The target is an HTH iclR-type domain-containing protein from Enterobacterales.

Target sequence: MYVTPTPAPFTSPNDSERTNLATILNTVDLRATAPRINVLHYLNTTDIPVTAEMVSRCVDLPLSTAYRTLTALEVTRLAGVTFGRGDVTRWFRFTPDTPQHCPACGQSLYGEYA

Starting binder sequence: KKELRKLLRKGQKALKKGDKKAMKEVVKILDKNFKHDKEFQYLIKRFKRGPSKSNFRRIIEFFKILLEDEEEEN

This is the structural model for those sequences.
Amino acid sequence: MYVTPTPAPFTSPNDSERTNLATILNTVDLRATAPRINVLHYLNTTDIPVTAEMVSRCVDLPLSTAYRTLTALEVTRLAGVTFGRGDVTRWFRFTPDTPQHCPACGQSLYGEYA
Amino acid sequence: KKELRKLLRKGQKALKKGDKKAMKEVVKILDKNFKHDKEFQYLIKRFKRGPSKSNFRRIIEFFKILLEDEEEEN
């Protein structure tokens, strides 16, 4: 039996979390806009790699804004990219501790930049 | 706007056929039309470094999204 994973619902960061996220973004020369803070927070809390459509729906952003925000996070290596079934682009939170395969769904998380 | 939709359809056709020459032609036009778009330029750069079907699909994903958002923002 195959279970189709559903991304976690978005919960807004509290003030302390927002300040920390803003610092992380500024460290990589990104302005800490609300979409960037919220999307980075979402990547920190979701269990699976997510598409721009999932981010748009869950974080309540226009789809183009979600894609642009995810790409900005990808360029700065705060997010990584993997491809799901049908080669749809999916992003995940990229850190030195990121496992090679998603523990929740088994998708490969390794090698996107290598 | 009609010309951009034709370009999108051409890109989708190139992707479906795996036609690398057609992909490069579409990317050249997108590069020119979206010269100041940071996200497009990043995706185009990745395609130029590795002209794969996947890298081209990312460009087409974003292009489609922009055209659909423009139609819905009124």
């Amino acid at each position: 039996m195959y279970v189709t994973p559903t991304p976690a619902p978005f919960t807004s960061p509290n003030d302390s979390e927002r300040t920390n996220l803003a610092t992380i973004l500024n460290t990589v020369d990104l302005r800490a806009t609300a979409p960037r803070i919220n999307v980075l927070h979402y990547l920190n809390t979701t269990d699976i790699p997510v598409t721009a459509e999932m981010v748009s729906r869950c974080v309540d952003l226009p789809l183009s804004t979600a894609y642009r925000t995810l790409t900005a996070l990808e360029v700065t290596r705060l997010a990584g990219v993997t491809f799901g079934r049908g080669d749809v682009t999916r992003w995940f939170r990229f850190t030195p501790d990121t496992p090679q395969h998603c523990p929740a769904c088994g998708q490969s998380l390794y090698g996107e930049y290598a | 706007k009609k010309e951009l939709r034709k370009l999108l359809r051409k890109g989708q056709k190139a992707l479906k056929k795996g036609d690398k020459k057609a992909m490069k032609e579409v990317v050249k036009i997108l590069d020119k039309n979206f010269k100041h778009d940071k996200e497009f330029q990043y995706l185009i750069k990745r395609f130029k470094r590795g002209p794969s079907k996947s890298n081209f699909r990312r460009i087409i994903e974003f292009f489609k999204i922009l055209l659909e958002d423009e139609e819905e923002e009124n």

All structures were computed rather than measured, as was every judgement of whether a change strengthened or weakened binding.

The first mutant, E39D+R58L+D69E, was predicted to bind the target more tightly than the starting binder. Arg58, in the binder's fourth helix, had formed a salt bridge with target Glu74 and packed against Val81 and Phe83. Leu58 instead lay against target Phe83, Thr89 and Trp91, a largely aromatic patch suited to a hydrophobic side chain, while binder Arg46 took over the pairing with Glu74. Binder Asp39 kept the salt bridge to target Arg68, and Glu69 kept the hydrogen bond to target Ser64. Although no substitution could be credited individually, the three together became the working design.

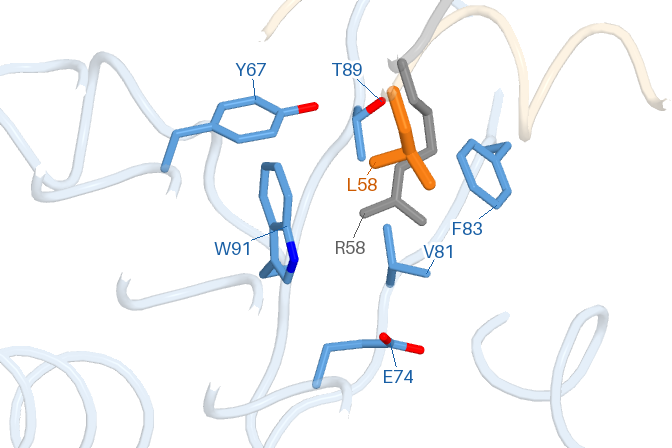
R58L among target Tyr67, Glu74, Phe83, Thr89 and Trp91, with the old side chain gray, the new one orange and the target's residues blue. Only one of the repeated predictions is pictured each time, with dashes for its possible hydrogen bonds; only those that persist from model to model count as bonds in the text.

When D39N+S54N+R57G was evaluated, it was predicted to bind more weakly than the working design. Neutral Asn39, in the binder's third helix, still touched target Arg68 but could not form a salt bridge. Gly57 gave up the arginine's contacts with target loop residues Asp87 and Val88, whereas Asn54 stayed against target Phe83. The lost charge pair and the missing side chain were both plausible causes.

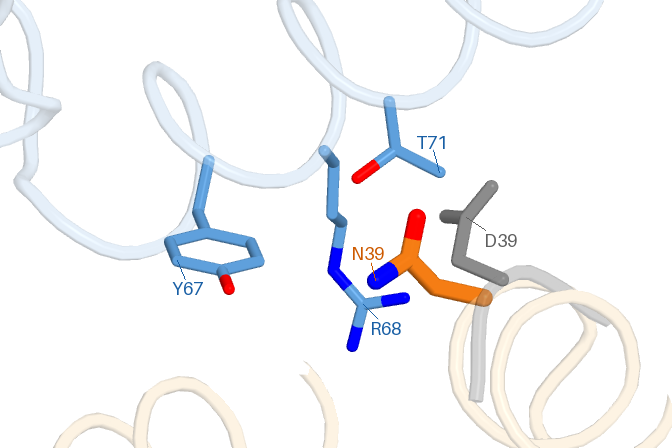
D39N beside target Tyr67, Arg68 and Thr71.

The D37S+S54K+L58I mutant, modelled with the target, appeared to be a far weaker binder, and no reliable complex emerged. The substitutions removed the binder loop's acidic partner for target Arg68, put a long cation where a serine had met target Phe83, and moved the branch point of residue 58 closer to the backbone. Their separate effects could not be traced.

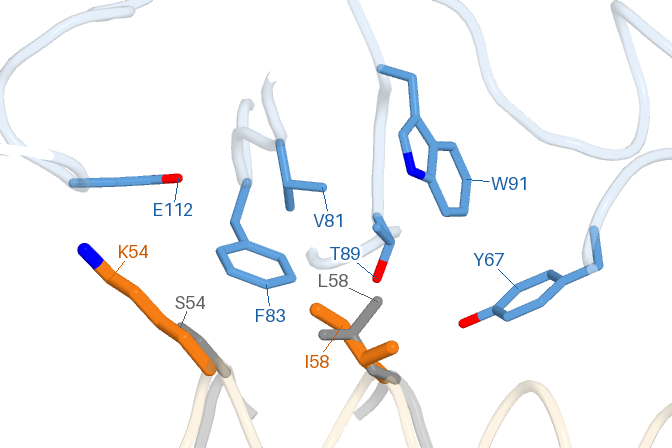
L58I and S54K near target Phe83, Thr89, Trp91 and Glu112.

Within the binder, D39W+L43D+S54W greatly decreased the predicted affinity. Trp39 spread across target Arg68, Thr71, Ala72 and Val75 but sacrificed the salt bridge, and Trp54 merely preserved the contact with target Phe83. Asp43, like the leucine before it, only grazed target Tyr67 and Thr71, and its charge may have been poorly accommodated there. Larger side chains did not make up for whatever was lost.

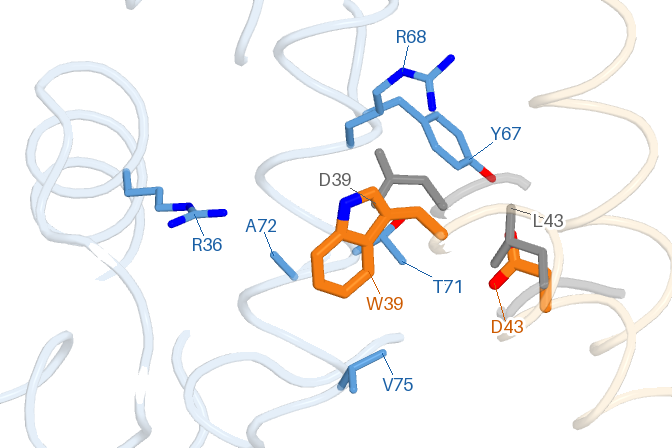
D39W and L43D facing target Tyr67, Arg68, Thr71, Ala72 and Val75.

The I65L+E69D mutant was expected to hold the target less tightly. Both substitutions, in the fourth helix, kept their partners: Leu65 packed against target Leu63, Ser64 and Tyr67, and Asp69 hydrogen-bonded to Ser64. Further along the helix, however, binder residues 57, 58 and 61 lost contacts with target Val88 or Thr89, suggesting that conservative changes had shifted how the helix sat.

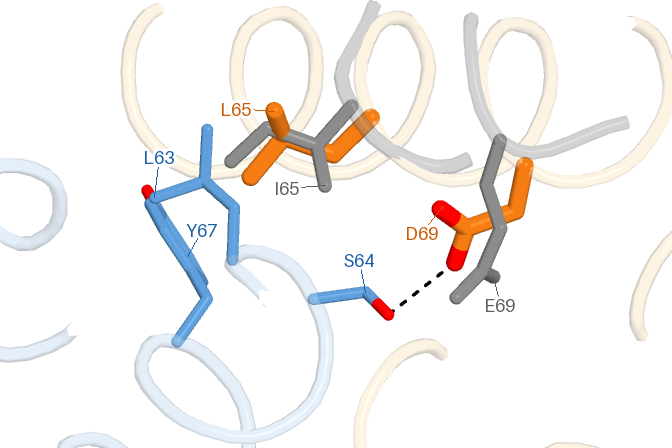
I65L and E69D beside target Leu63, Ser64 and Tyr67.

Evaluation of R46Y+E61Q+F62N predicted much weaker binding, with no dependable placement on the target. In the working design, Arg46 paired with target Glu74 and Glu112, Glu61 hydrogen-bonded to target Tyr67 and Thr89, and Phe62 packed against target Tyr67 and Arg68. The mutant removed two charges and an aromatic packing surface at once, and any of these losses might have mattered.

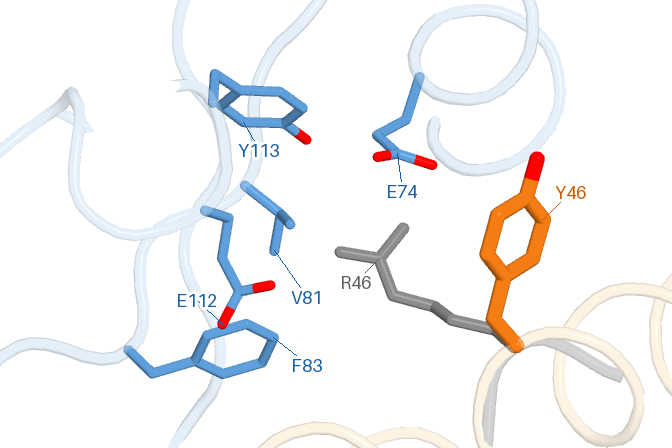
R46Y, overlaid on the working design's pose, near target Glu74, Phe83 and Glu112.

In the modelled complex, R57L seemed to make a stronger binder. Arg57, in the fourth helix, had touched target Asp87 and Val88 and hydrogen-bonded to the Asp87 backbone. Leu57 traded that bond for packing against target Val88, Thr89 and Tyr113, and binder Glu61 gained packing against Val88 and Thr89. A compact hydrophobic side chain apparently fitted these target loops better than a long charged one. The substitution joined the working design.

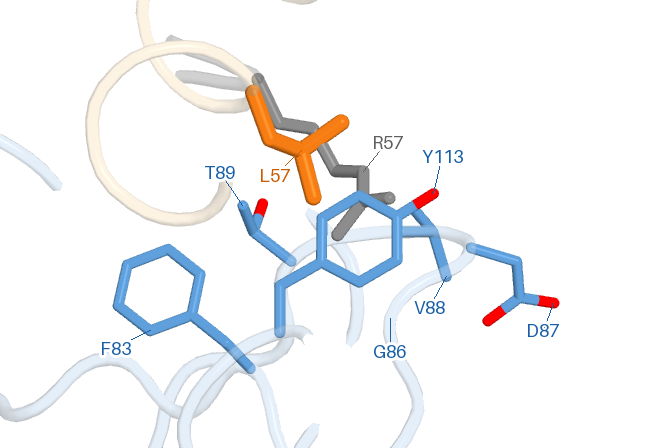
R57L among target Asp87, Val88, Thr89 and Tyr113.

The L58V substitution lowered the binder's computed affinity. Val58 retained the hydrogen bond from its backbone to target Tyr67 and still touched Thr89, but no longer reached Phe83 or Trp91. Binder Leu57 also exchanged target Thr89 for Phe83. Hydrophobicity alone was evidently insufficient at position 58, where leucine's reach and shape seemed to matter.

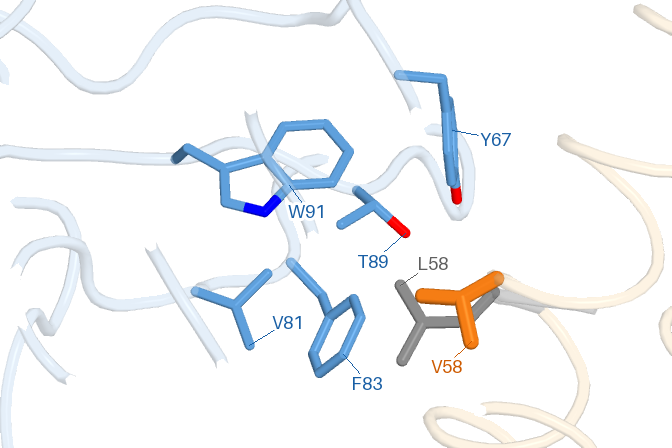
L58V beside target Tyr67, Phe83, Thr89 and Trp91.

As modelled, K53Y+E61H+E69A left the binder gripping the target far less tightly. His61 found a hydrogen bond to target Glu53 but lost the glutamate's bonds to target Tyr67 and Thr89. Ala69 could not hydrogen-bond to target Ser64, and binder Tyr53 met target Asp87 in place of Tyr113 and Ala114. The new polar contacts apparently did not replace the old network along the fourth helix.

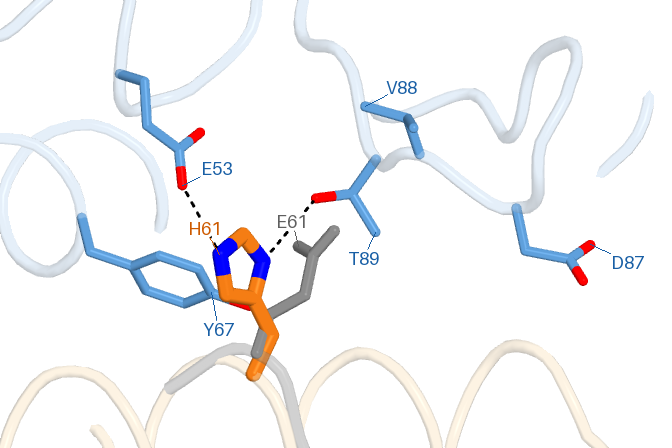
E61H near target Glu53, Tyr67, Val88 and Thr89.

On evaluation, the L15F+Y42V mutant was predicted to bind more strongly. In the binder's first helix, Phe15 kept the leucine's contact with target Tyr113 and also reached Asp87. In the third helix, Val42 only brushed target Val75, whereas the tyrosine had packed against Thr71 and Val75 and hydrogen-bonded to Glu74. The broader ring at position 15 may have helped, but the contacts did not explain why losing the tyrosine was tolerated. Both substitutions were carried forward.

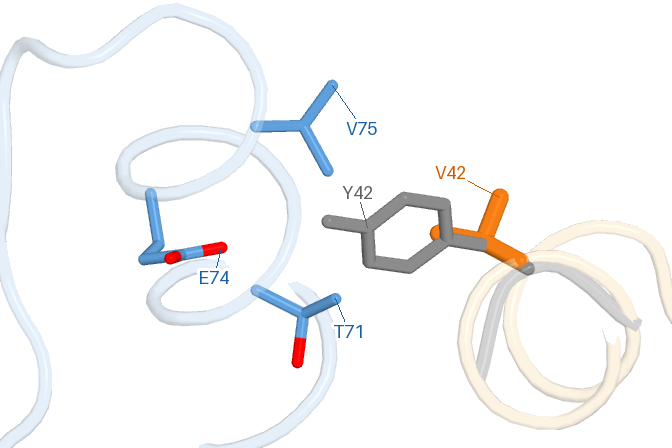
Y42V facing target Thr71, Glu74 and Val75.

Modelled in complex, F15L+R46L+K53F looked like a much weaker binder than the updated working design. Leu15 made no lasting target contact, Leu46 could not pair with target Glu74, and Phe53 lay against target Asp87 instead of Tyr113. Binder Ser54 and Leu57 lost touch with Tyr113 as well. The decline probably reflected the release of this target residue, the lost salt bridge, or both.

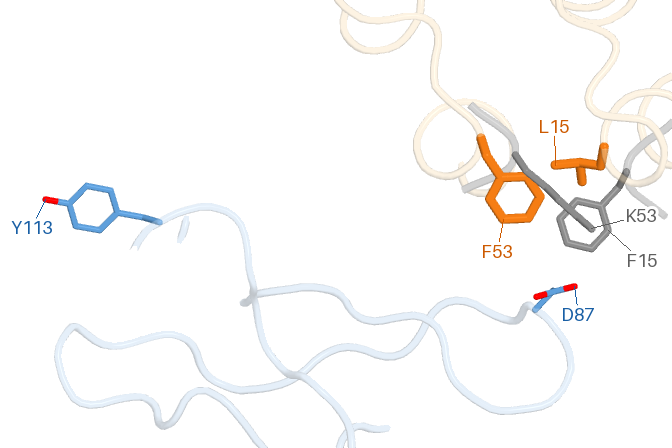
K53F and F15L near target Asp87 and Tyr113.

The R46L+K53G+L58S substitutions sharply reduced the expected affinity, and the binder could not be placed with confidence. They removed the charge facing target Glu74, the side chain resting on target Tyr113 and the leucine covering target Phe83 and Trp91. Serine was presumably too small and polar for that aromatic patch, although its share of the loss was unknown.

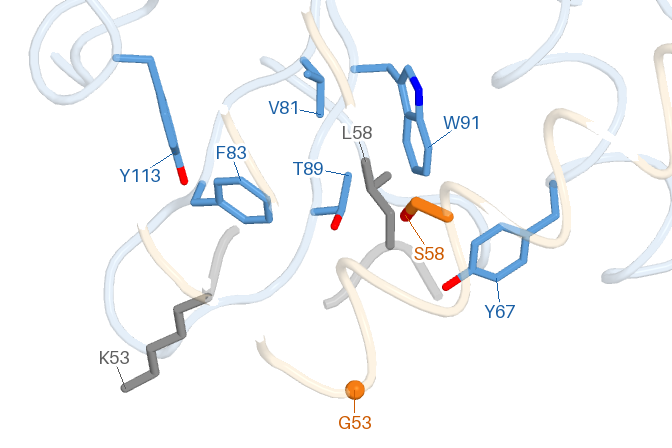
L58S and K53G near target Phe83, Thr89, Trp91 and Tyr113.

On its own, K53E was predicted to loosen binding. Binder Lys53 had packed against target Tyr113, whereas the glutamate found no steady partner. Binder Phe15 also lost Tyr113, and Ser54 lost its hydrogen bonds to target Glu112 and the Tyr113 backbone. An acid may have been unwelcome near Glu112 and the end of the target chain, where lysine offered both a positive charge and a long aliphatic stem.

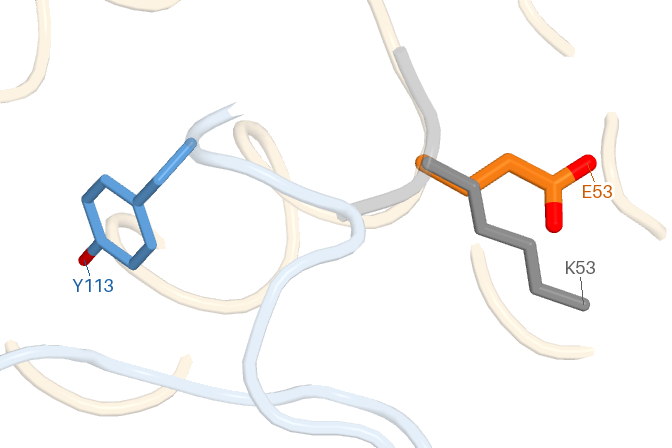
K53E beside target Tyr113.

Once evaluated, L58S+F62Y was expected to bind far more weakly and yielded no trustworthy complex. Ser58 again stripped hydrophobic surface from the site facing target Phe83 and Trp91, while Tyr62 added a hydroxyl to the ring that had packed against target Tyr67 and Arg68. The earlier valine result cast suspicion on the serine, but the tyrosine could not be cleared.

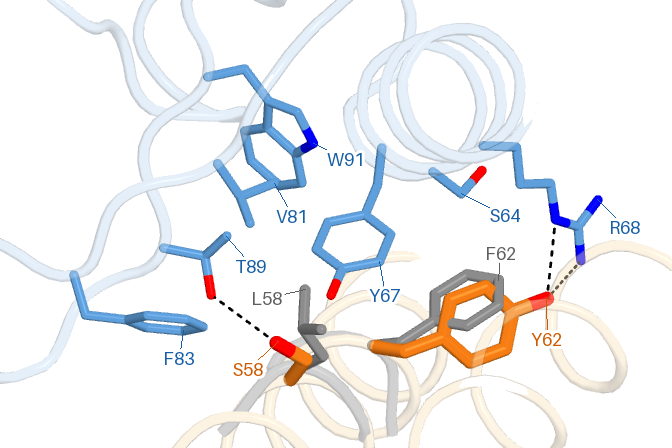
L58S and F62Y near target Tyr67, Arg68, Phe83 and Trp91.

The modelled F15W+F62N+E69Q mutant was seemingly a far weaker binder, likewise without a reliable pose. It enlarged the ring beside target Asp87 and Tyr113, neutralized the partner of target Ser64, and replaced binder Phe62 with a small amide. Both mutants carrying F62N had now fared badly, consistent with a need for packing against target Tyr67 and Arg68, though neither isolated the substitution.

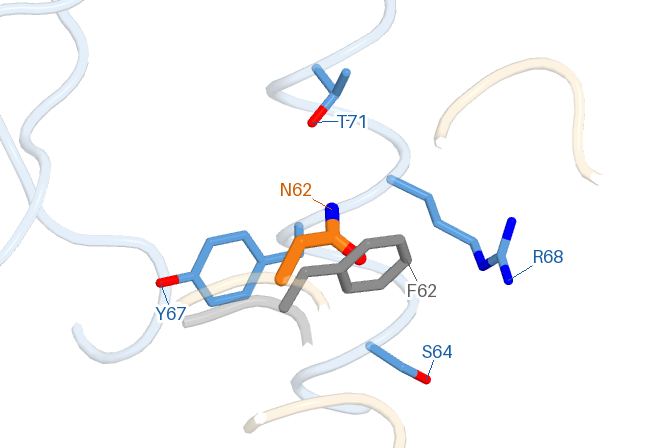
F62N facing target Ser64, Tyr67, Arg68 and Thr71.

Introducing L4K+S54K+E68K decreased the binder's predicted affinity. Binder positions 4 and 68 made no steady target contact before or after. Lys54 touched target Phe83 and Glu112 but lost the serine's hydrogen bonds, and binder Phe15, Lys53 and Leu57 all parted from target Tyr113. The longer side chain may have displaced this loop, although indirect effects of the other substitutions remained possible.

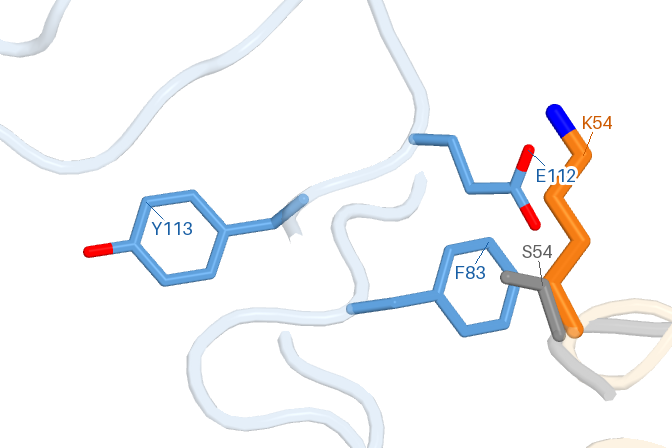
S54K among target Phe83, Glu112 and Tyr113.

The L43Q mutant was predicted to bind less tightly. In the third helix, Gln43 replaced the leucine's packing against target Thr71 with a hydrogen bond to it. Elsewhere, binder Phe15, Lys53 and Ser54 lost their contacts with target Tyr113. Together with the earlier aspartate mutant, this suggested that position 43 preferred a nonpolar side chain, perhaps to keep the binder's helices in place.

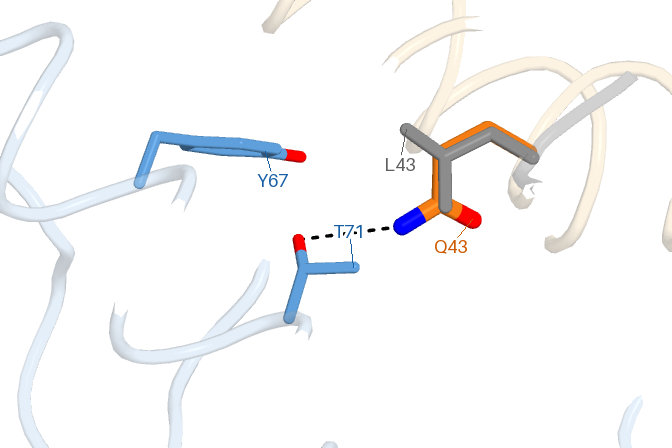
L43Q beside target Tyr67 and Thr71.

Evaluation of D37W+S54D+L57F indicated much weaker predicted binding and gave no credible pose. Trp37 removed an acidic partner of target Arg68, Asp54 put a negative charge where serine had bonded to target Glu112, and Phe57 added bulk where leucine had fitted against target Val88, Thr89 and Tyr113. Charge loss, repulsion and crowding were all possible explanations.

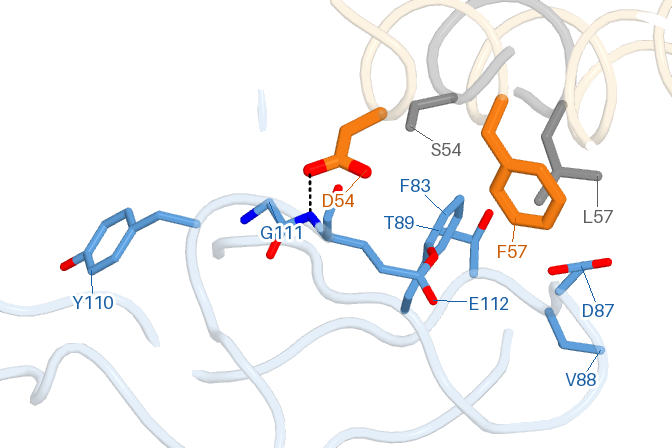
L57F and S54D near target Phe83, Asp87, Val88, Thr89 and Glu112.

The best design overall was the working design reached with L15F+Y42V. It differed from the start by L15F+E39D+Y42V+R57L+R58L+D69E and was predicted to bind far more strongly, through a confidently modelled interface.

Final binder sequence: KKELRKLLRKGQKAFKKGDKKAMKEVVKILDKNFKHDKDFQVLIKRFKRGPSKSNFLLIIEFFKILLEEEEEEN

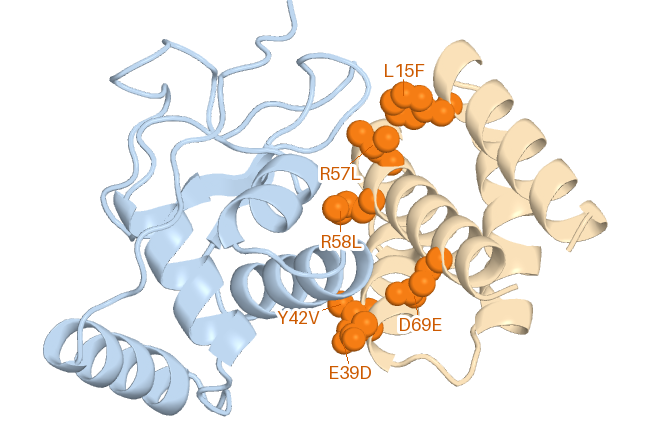
The whole final complex, with the target pale blue, the binder pale orange and side chains that differ from the start shown as orange spheres.

Against this target, the predictions favored an interface carried mainly by the binder's fourth helix. Single substitutions supported leucine at position 57, against target Val88, Thr89 and Tyr113, and at 58, against target Phe83, Thr89 and Trp91. They also favored lysine over glutamate at 53, beside target Tyr113, and leucine over glutamine at 43, beside target Thr71.

Combined substitutions gave less certain support to the rest. Binder Phe62 and Ile65 supplied hydrophobic packing around target Tyr67, while Phe15 and the small, hydrogen-bonding Ser54 engaged target Tyr113. Among the charged residues, binder Asp37 and Asp39 paired with target Arg68, Arg46 paired with target Glu74, Glu61 bonded to target Tyr67 and Thr89, and Glu69 bonded to target Ser64. The predictions argued against removing these charges, shortening residue 58, enlarging residue 54, or putting polar side chains at 43 and 62.